# Side-chain swaps in an antibody Fv against a HigB family toxin

The target was a HigB family toxin from a type II toxin-antitoxin system of Bacteroidota. Its site combined several strands, the loop between two of them, and the partly helical C-terminal end of the sequence shown.

Target sequence: MNNIVSLKTLKEHWQRSGRDDSEEQLKAWYHEAKKATWQNPNEVETQYKNASIVGDNRIVFNICGNKYRLVVKVNYKAQWIFIRFVGTHKEYDKIDVTTI

Starting Fv: VH: QVQLQQSDAELVKPGASVKISCKASGYNFSISVAHWVKQKPEQGLEWIGYIDAQDDEAKYNEKFKGKATLTADKSSSTAYMQLNSLTSEDSAVYFCKMTPISYWGQGTTLTVSS VL: DIVMTQSQKFMSTSLGNRVSVTCKASQNVKNHVAWFQQKPGQSPKTLIYSASKRASGVPDRFTGSGSGTDFTLTINNVQSEDLAEYFCQQLDTSPFTFGGGTKLEIK

The predicted pose of the binder on its target:
Amino acid sequence: MNNIVSLKTLKEHWQRSGRDDSEEQLKAWYHEAKKATWQNPNEVETQYKNASIVGDNRIVFNICGNKYRLVVKVNYKAQWIFIRFVGTHKEYDKIDVTTI
Amino acid sequence: QVQLQQSDAELVKPGASVKISCKASGYNFSISVAHWVKQKPEQGLEWIGYIDAQDDEAKYNEKFKGKATLTADKSSSTAYMQLNSLTSEDSAVYFCKMTPISYWGQGTTLTVSS
Amino acid sequence: DIVMTQSQKFMSTSLGNRVSVTCKASQNVKNHVAWFQQKPGQSPKTLIYSASKRASGVPDRFTGSGSGTDFTLTINNVQSEDLAEYFCQQLDTSPFTFGGGTKLEIK
């Protein structure tokens, strides 16, 4: 992907008390997504079998099994990813993922 | 607190255009997605499309391509829908709905009268 | 386009009863369904996200269930203020289509 907005959002998550176990997997996700050239949701699901596609261009990733959720918007034409949410499963249960 | 204020009701003649606004307050509009929905009496709800304020990406229900144009103005925290070549079939209440918090505007009644 | 079917256009019930409003998708939409309440003369109000998550301020007598193609909004202990029309919407794949609505009457 051409850009991910932003690594700072991921860093702020894993620097919170009790969230440092997410650092390795979030960094791995970031580097994999930066290298990827996803043209459509099917390509994302091929690479991330447990990802959930919402509204064509919102993607929910599981981080550290079911412990954390990462939600992004993908602009496939621009090849940009916008990080819309990262948090625990409990925090995720309080948001409307279908609309972020 | 989030508020969505839509523009006032419009009475227009066939063939005209109208621009309906939806102003957000108490919410970060720069990362918002504004959806537009049409409601005719007894006909339910139709999704028109959205405008994503973050990247200016618009997406349309094919039924409304050419009829509706969706834009966003970050500086005024306002989403717009322009409806062209109006006919009596465009007479409806039009709602905006902002995300990520799913709040609805109050609706804008459009009456196209010959 | 994904068709969202609410087979019952009209339902009638009494105070305190339990009612279920159903919605069927023409293809798998996972859990990406929302439910809305619209009272006469008002804008819609969001009740349920992601098939089963209640929106802020929604009483717990409203519950959503289902996944895939079959979805249900259940209203327990129906109150007089529940007189409204109820719509489902899929948010999985554009165009993000609505069900035709179910009008709930309280006798």

All structures and effects described here were computed rather than measured, and real binding may differ. Binder residues are marked HC (heavy chain) or LC (light chain) and numbered sequentially along each chain, not by an antibody scheme.

In the starting design, which was the first running best, CDR-H2 faced target R58, K73 and R84, and CDR-H3 met target T99 and I100. CDR-L1 and CDR-L3 lay along target S52 to D56, with CDR-L2 near target D93.

## HC Y to L at position 50 and D to N at position 55

The first variant combined Y to L at HC position 50 with D to N at HC position 55, and was predicted to bind more weakly than the starting design. In CDR-H2, HC Y50 had hydrogen-bonded to target N57. HC D55 had formed a salt bridge with target K73, hydrogen-bonded to target N75 and rested against target F82.

The variant could not be placed reliably, so its contacts were unknown. Leucine lacks the hydroxyl and asparagine the charge, and either loss might have mattered.

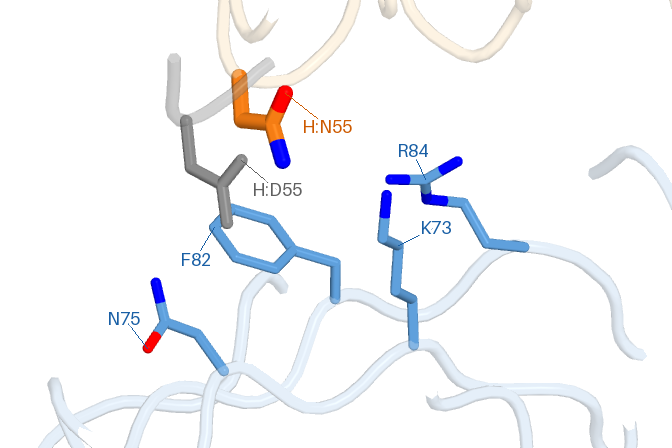
HC D to N at position 55 beside target K73, N75, F82 and R84, with the old side chain gray, the new one orange and target residues blue. Throughout, dashed lines are the polar contacts of just the one model drawn; the text goes by what most predictions agree on, which may be fewer bonds.

## HC P to I at position 100

Swapping P to I at HC position 100 underperformed in silico. This CDR-H3 proline had lain against target I100 while its backbone hydrogen-bonded to target T99. No dependable binding geometry emerged with isoleucine. Proline's ring restricts the backbone, so it may have held the loop in a shape suited to the target's C-terminal end.

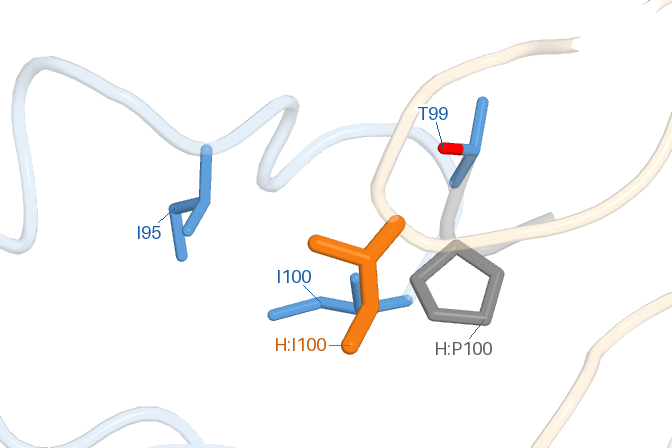
HC P to I at position 100, with target I95, T99 and I100.

## HC Y to S at position 50

The swap of Y to S at HC position 50 was predicted to be deleterious. Tyrosine had reached target N57 with a hydrogen bond, whereas the serine variant's placement was uncertain. Serine keeps a hydroxyl on a much shorter side chain. Both replacements tried so far lacked the ring and its reach, which may be what this position needed.

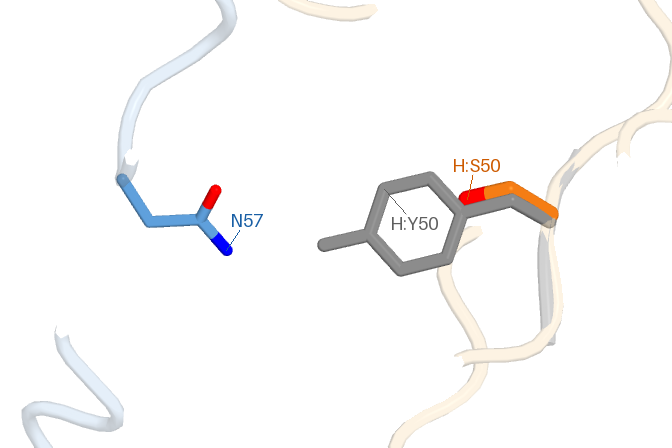
HC Y to S at position 50 near target N57, with the variant laid onto the earlier design's pose.

## LC S to W at position 50

With S to W at LC position 50, the Fv was predicted to bind more weakly. The small CDR-L2 serine had only grazed target D96, V97 and T98. Tryptophan offers far more surface for burial, but it gave no trustworthy pose. There may have been too little room for it beside this stretch of the target.

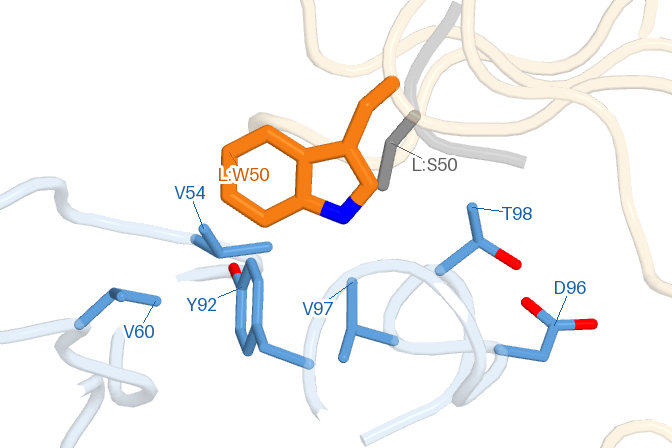
LC S to W at position 50, with target V54, V60, Y92, D96, V97 and T98.

## HC D to P at position 52

Changing D to P at HC position 52 was predicted to destabilize the complex severely. The aspartate had formed salt bridges with target R58, K73 and R84, placing a negative charge within a basic patch. The proline variant had no reliable pose. Proline removes that charge and could also distort CDR-H2, and this variant could not separate the two effects.

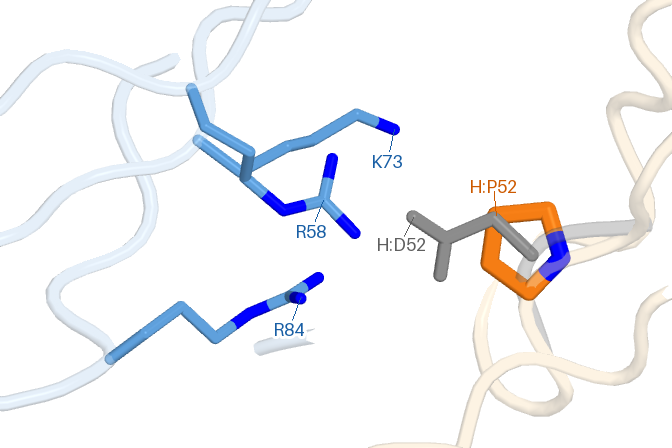
HC D to P at position 52, overlaid on the earlier design's pose, with target R58, K73 and R84.

## HC V to F at position 33 and LC D to N at position 92

A variant pairing V to F at HC position 33 with D to N at LC position 92 was predicted to bind much more tightly. In CDR-H1, HC V33 had scarcely reached target R58 and R84, whereas HC F33 packed against target R58 and I100. An aromatic ring can cover both an arginine's flat face and an aliphatic side chain.

In CDR-L3, LC N92 kept the backbone hydrogen bond to target G55 but lost that to target D56. Removing a negative charge near that acidic residue may have eased repulsion. Elsewhere, LC K30 gained a hydrogen bond to the backbone of target I53, and LC K53 stopped packing against target D93. Neither swap could be credited alone, and both were carried forward in the new running best.

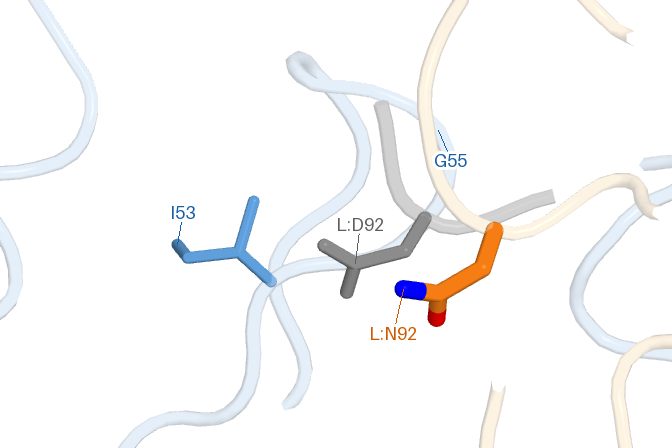
LC D to N at position 92, with target I53 and G55.

## LC N to R at position 92

The next variant, N to R at LC position 92, underperformed the running best in silico. Arginine kept the backbone hydrogen bond to target G55, restored that to target D56 and added a salt bridge to target E45. However, LC K30 lost its bond to the backbone of target I53. A long, positive side chain may have displaced that lysine, and an exposed salt bridge often contributes little because water competes for both partners.

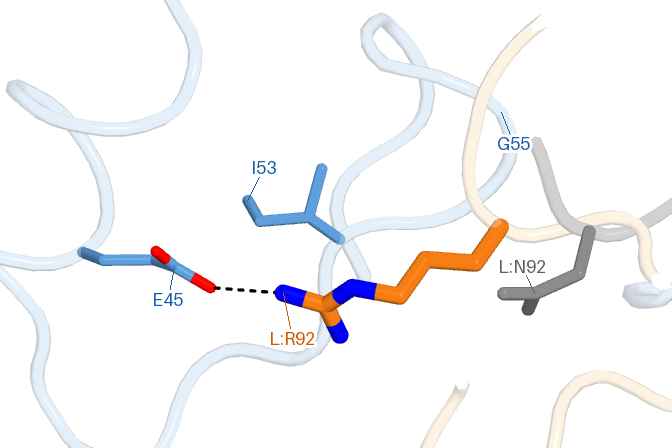
LC N to R at position 92, with target E45, I53 and G55.

## HC I to V at position 101 and LC L to G at position 91

Together, I to V at HC position 101 and L to G at LC position 91 were predicted to be deleterious. HC I101 had made no consistent target contact, and valine only brushed target D96. LC L91 had packed against target T98, while glycine instead made a backbone hydrogen bond with target G55.

HC F33 gained packing against target K73, but packing was lost between HC P100 and target T99 and between LC H32 and target T98. LC K53 also lost its hydrogen bond to the backbone of target D93. The smaller side chains may have loosened the fit around the target's C-terminal end, though neither was tested alone.

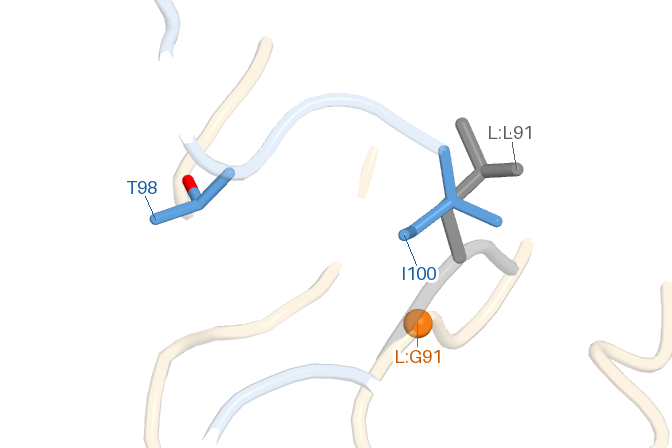
LC L to G at position 91, with target T98 and I100.

## HC A to P at position 53

Swapping A to P at HC position 53 was predicted to stabilize the complex. Neither residue made lasting contact with the target. Elsewhere, HC S32 gained packing against target I100, and HC P100 lost its packing against target T99. These contacts did not clearly explain the result, but proline may have stiffened CDR-H2 between the target-facing HC D52 and Q54. This variant became the running best, adding HC P53 to HC F33 and LC N92.

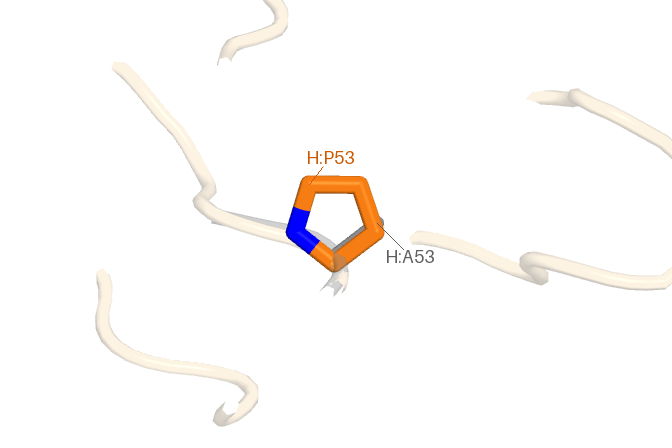
HC A to P at position 53, with no target residue close enough to be drawn.

## HC Y to L at position 50 and LC H to F at position 32

Combining Y to L at HC position 50 with H to F at LC position 32 gave an Fv predicted to bind far more weakly. HC Y50 had hydrogen-bonded to target N57, and LC H32 in CDR-L1 had nestled against target V54 and T98. The variant could not be positioned with confidence. Both swaps removed polar groups, and the result fitted the earlier losses at HC position 50, but the phenylalanine's share remained unknown.

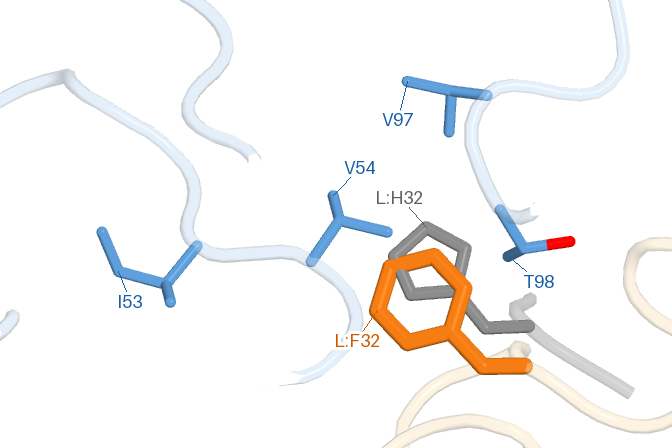
LC H to F at position 32, with target I53, V54, V97 and T98.

## LC K to P at position 30

The swap of K to P at LC position 30 was predicted to be strongly deleterious. The CDR-L1 lysine had hydrogen-bonded to the backbone of target I53, while proline made no persistent contact. HC S32 also came away from target I100, although HC F33 gained packing against target K73. Proline cannot donate a hydrogen bond, and it may also have bent the loop that carried LC H32.

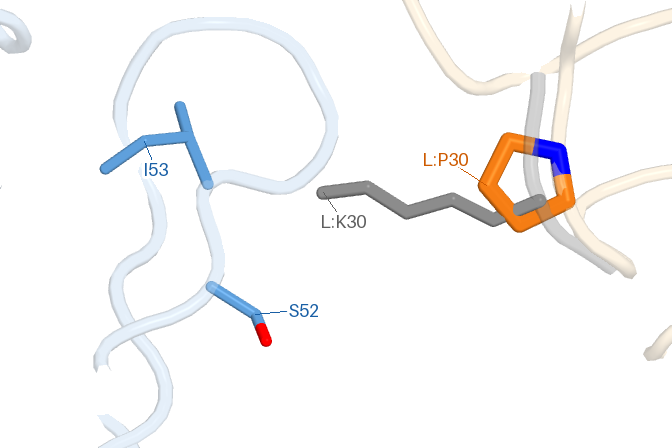
LC K to P at position 30, with target S52 and I53.

## HC P to Y at position 100 and I to V at position 101

A CDR-H3 variant with P to Y at HC position 100 and I to V at HC position 101 greatly underperformed in silico. In the running best, HC P100 had only lightly touched target T99. Tyrosine packed against target I95 and made a backbone hydrogen bond to target T99, while HC V101, like the isoleucine, had no steady contact.

LC Y49 gained packing against target I95. HC F33 picked up target K73 and traded its packing against target T99 for a backbone hydrogen bond. Meanwhile, HC S32 left target I100, and HC T99 lost its bond to the backbone of target T99. The new contacts apparently did not repay this rearrangement.

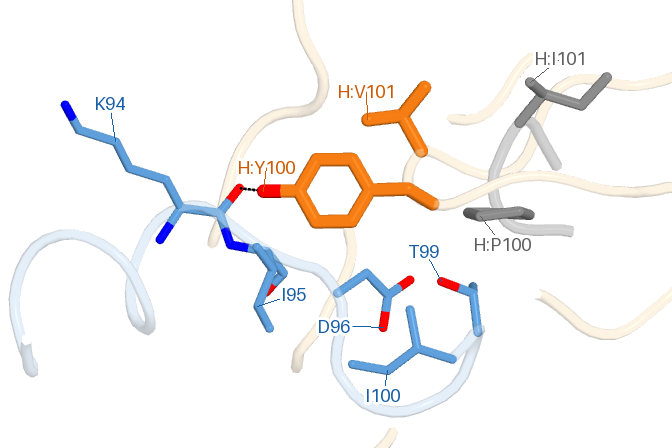
HC P to Y at position 100 and I to V at position 101, with target K94, I95, D96, T99 and I100.

## HC P to Y at position 100

On its own, P to Y at HC position 100 was predicted to destabilize the complex. Proline had skimmed target T99, and tyrosine did no more than skim target T99 and I100. HC F33 shifted its packing from target T99 to K73. New hydrogen bonds joined the backbone of HC T99 to target T99, and LC Y49 to the backbone of target K94.

Isoleucine and tyrosine both fell short here, suggesting that proline mattered for loop shape. The penalty was smaller than in the preceding variant, so HC V101 probably added to the cost there.

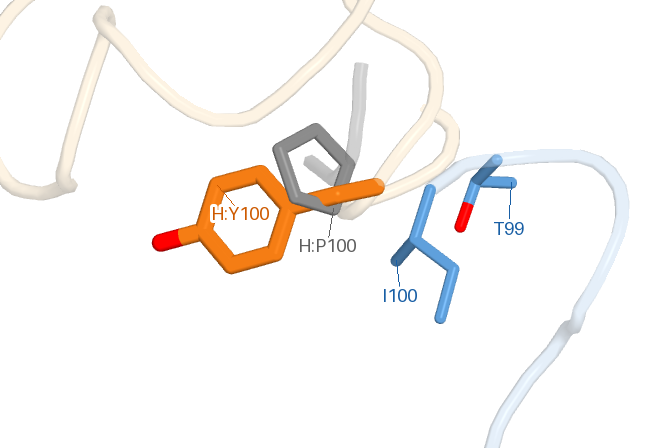
HC P to Y at position 100, with target T99 and I100.

## HC F to L at position 33 and LC S to G at position 50

With F to L at HC position 33 and S to G at LC position 50, the Fv was predicted to bind much more weakly. HC F33 had pressed against target R58 and T99, while LC S50 had made marginal contact with target I95 and D96. The new pose was too uncertain to read. Losing the aromatic face was a plausible cause, but glycine could also have made CDR-L2 more flexible.

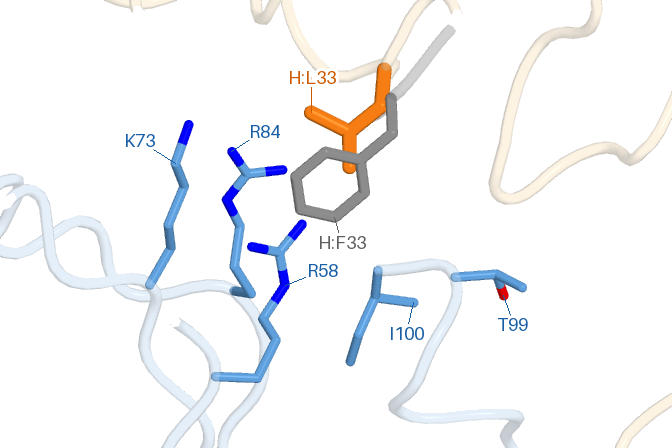
HC F to L at position 33, with target R58, K73, R84, T99 and I100.

## LC L to T at position 91 and T to N at position 93

In CDR-L3, L to T at LC position 91 and T to N at LC position 93 were together predicted to be highly deleterious. LC L91 had packed against target T98, whereas threonine only grazed target G55 and T98. LC N93 hydrogen-bonded to target D56, where LC T93 had merely brushed target G55 and D56. Packing against target I100 passed from HC S32 to HC P100.

Both variants that shortened LC L91 underperformed in silico, suggesting a need for its nonpolar bulk, although each carried a second swap.

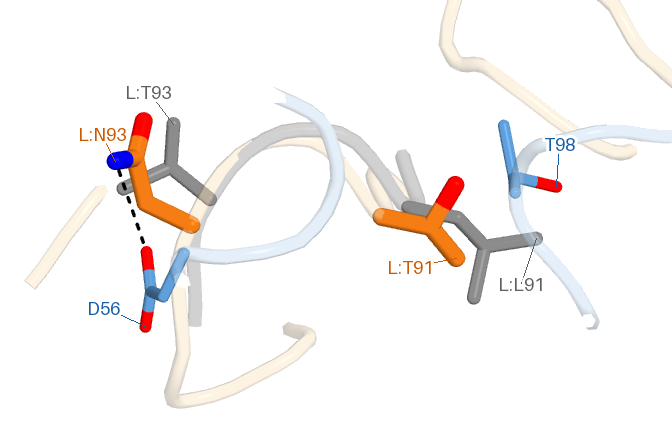
LC L to T at position 91 and T to N at position 93, with target D56 and T98.

## The resulting design

The overall best design carried V to F at HC position 33, A to P at HC position 53 and D to N at LC position 92. It was predicted to bind much more tightly than the starting Fv, with a confidently modelled interface.

Final Fv: VH: QVQLQQSDAELVKPGASVKISCKASGYNFSISFAHWVKQKPEQGLEWIGYIDPQDDEAKYNEKFKGKATLTADKSSSTAYMQLNSLTSEDSAVYFCKMTPISYWGQGTTLTVSS VL: DIVMTQSQKFMSTSLGNRVSVTCKASQNVKNHVAWFQQKPGQSPKTLIYSASKRASGVPDRFTGSGSGTDFTLTINNVQSEDLAEYFCQQLNTSPFTFGGGTKLEIK

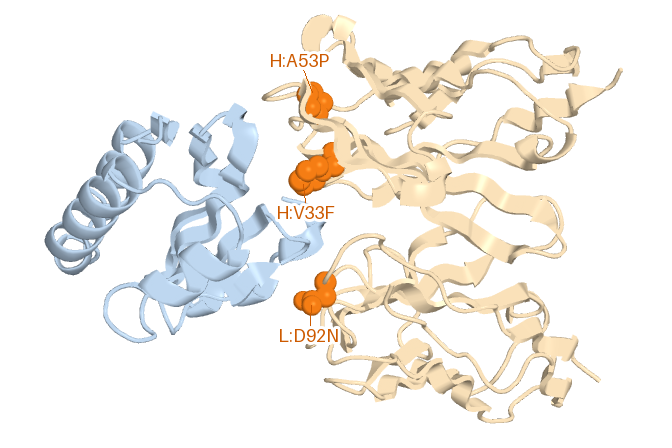
The whole final complex, with the target pale blue, the binder pale orange and the side chains that differ from the start as orange spheres.

## What the target wanted from a binder

The predictions favored an acidic CDR-H2 facing the basic patch, with HC D52 paired to target K73 and R84, and HC D55 and E57 to target K73. They also favored a tyrosine at HC position 50 reaching target N57, and a proline at HC position 53. Packing in the best design came from an aromatic HC F33 against target R58 and T99, and from LC H32 and a nonpolar LC L91 around target T98, although these were only varied in paired swaps.

Along target I53 to D56, the favored design supplied hydrogen bonds from LC K30, the backbone of a neutral LC N92, and LC S94. At the target's C-terminal end, HC S32 and HC T99 bonded to the backbone of target T99, with HC P100 and I101 probably supporting the shape of CDR-H3.

The predictions disfavored tryptophan at LC position 50, arginine at LC position 92, replacing HC Y50 or P100, and introducing proline where a side chain made a polar contact, as at HC D52 and LC K30. Variants that gained new contacts while disturbing established ones often underperformed in silico.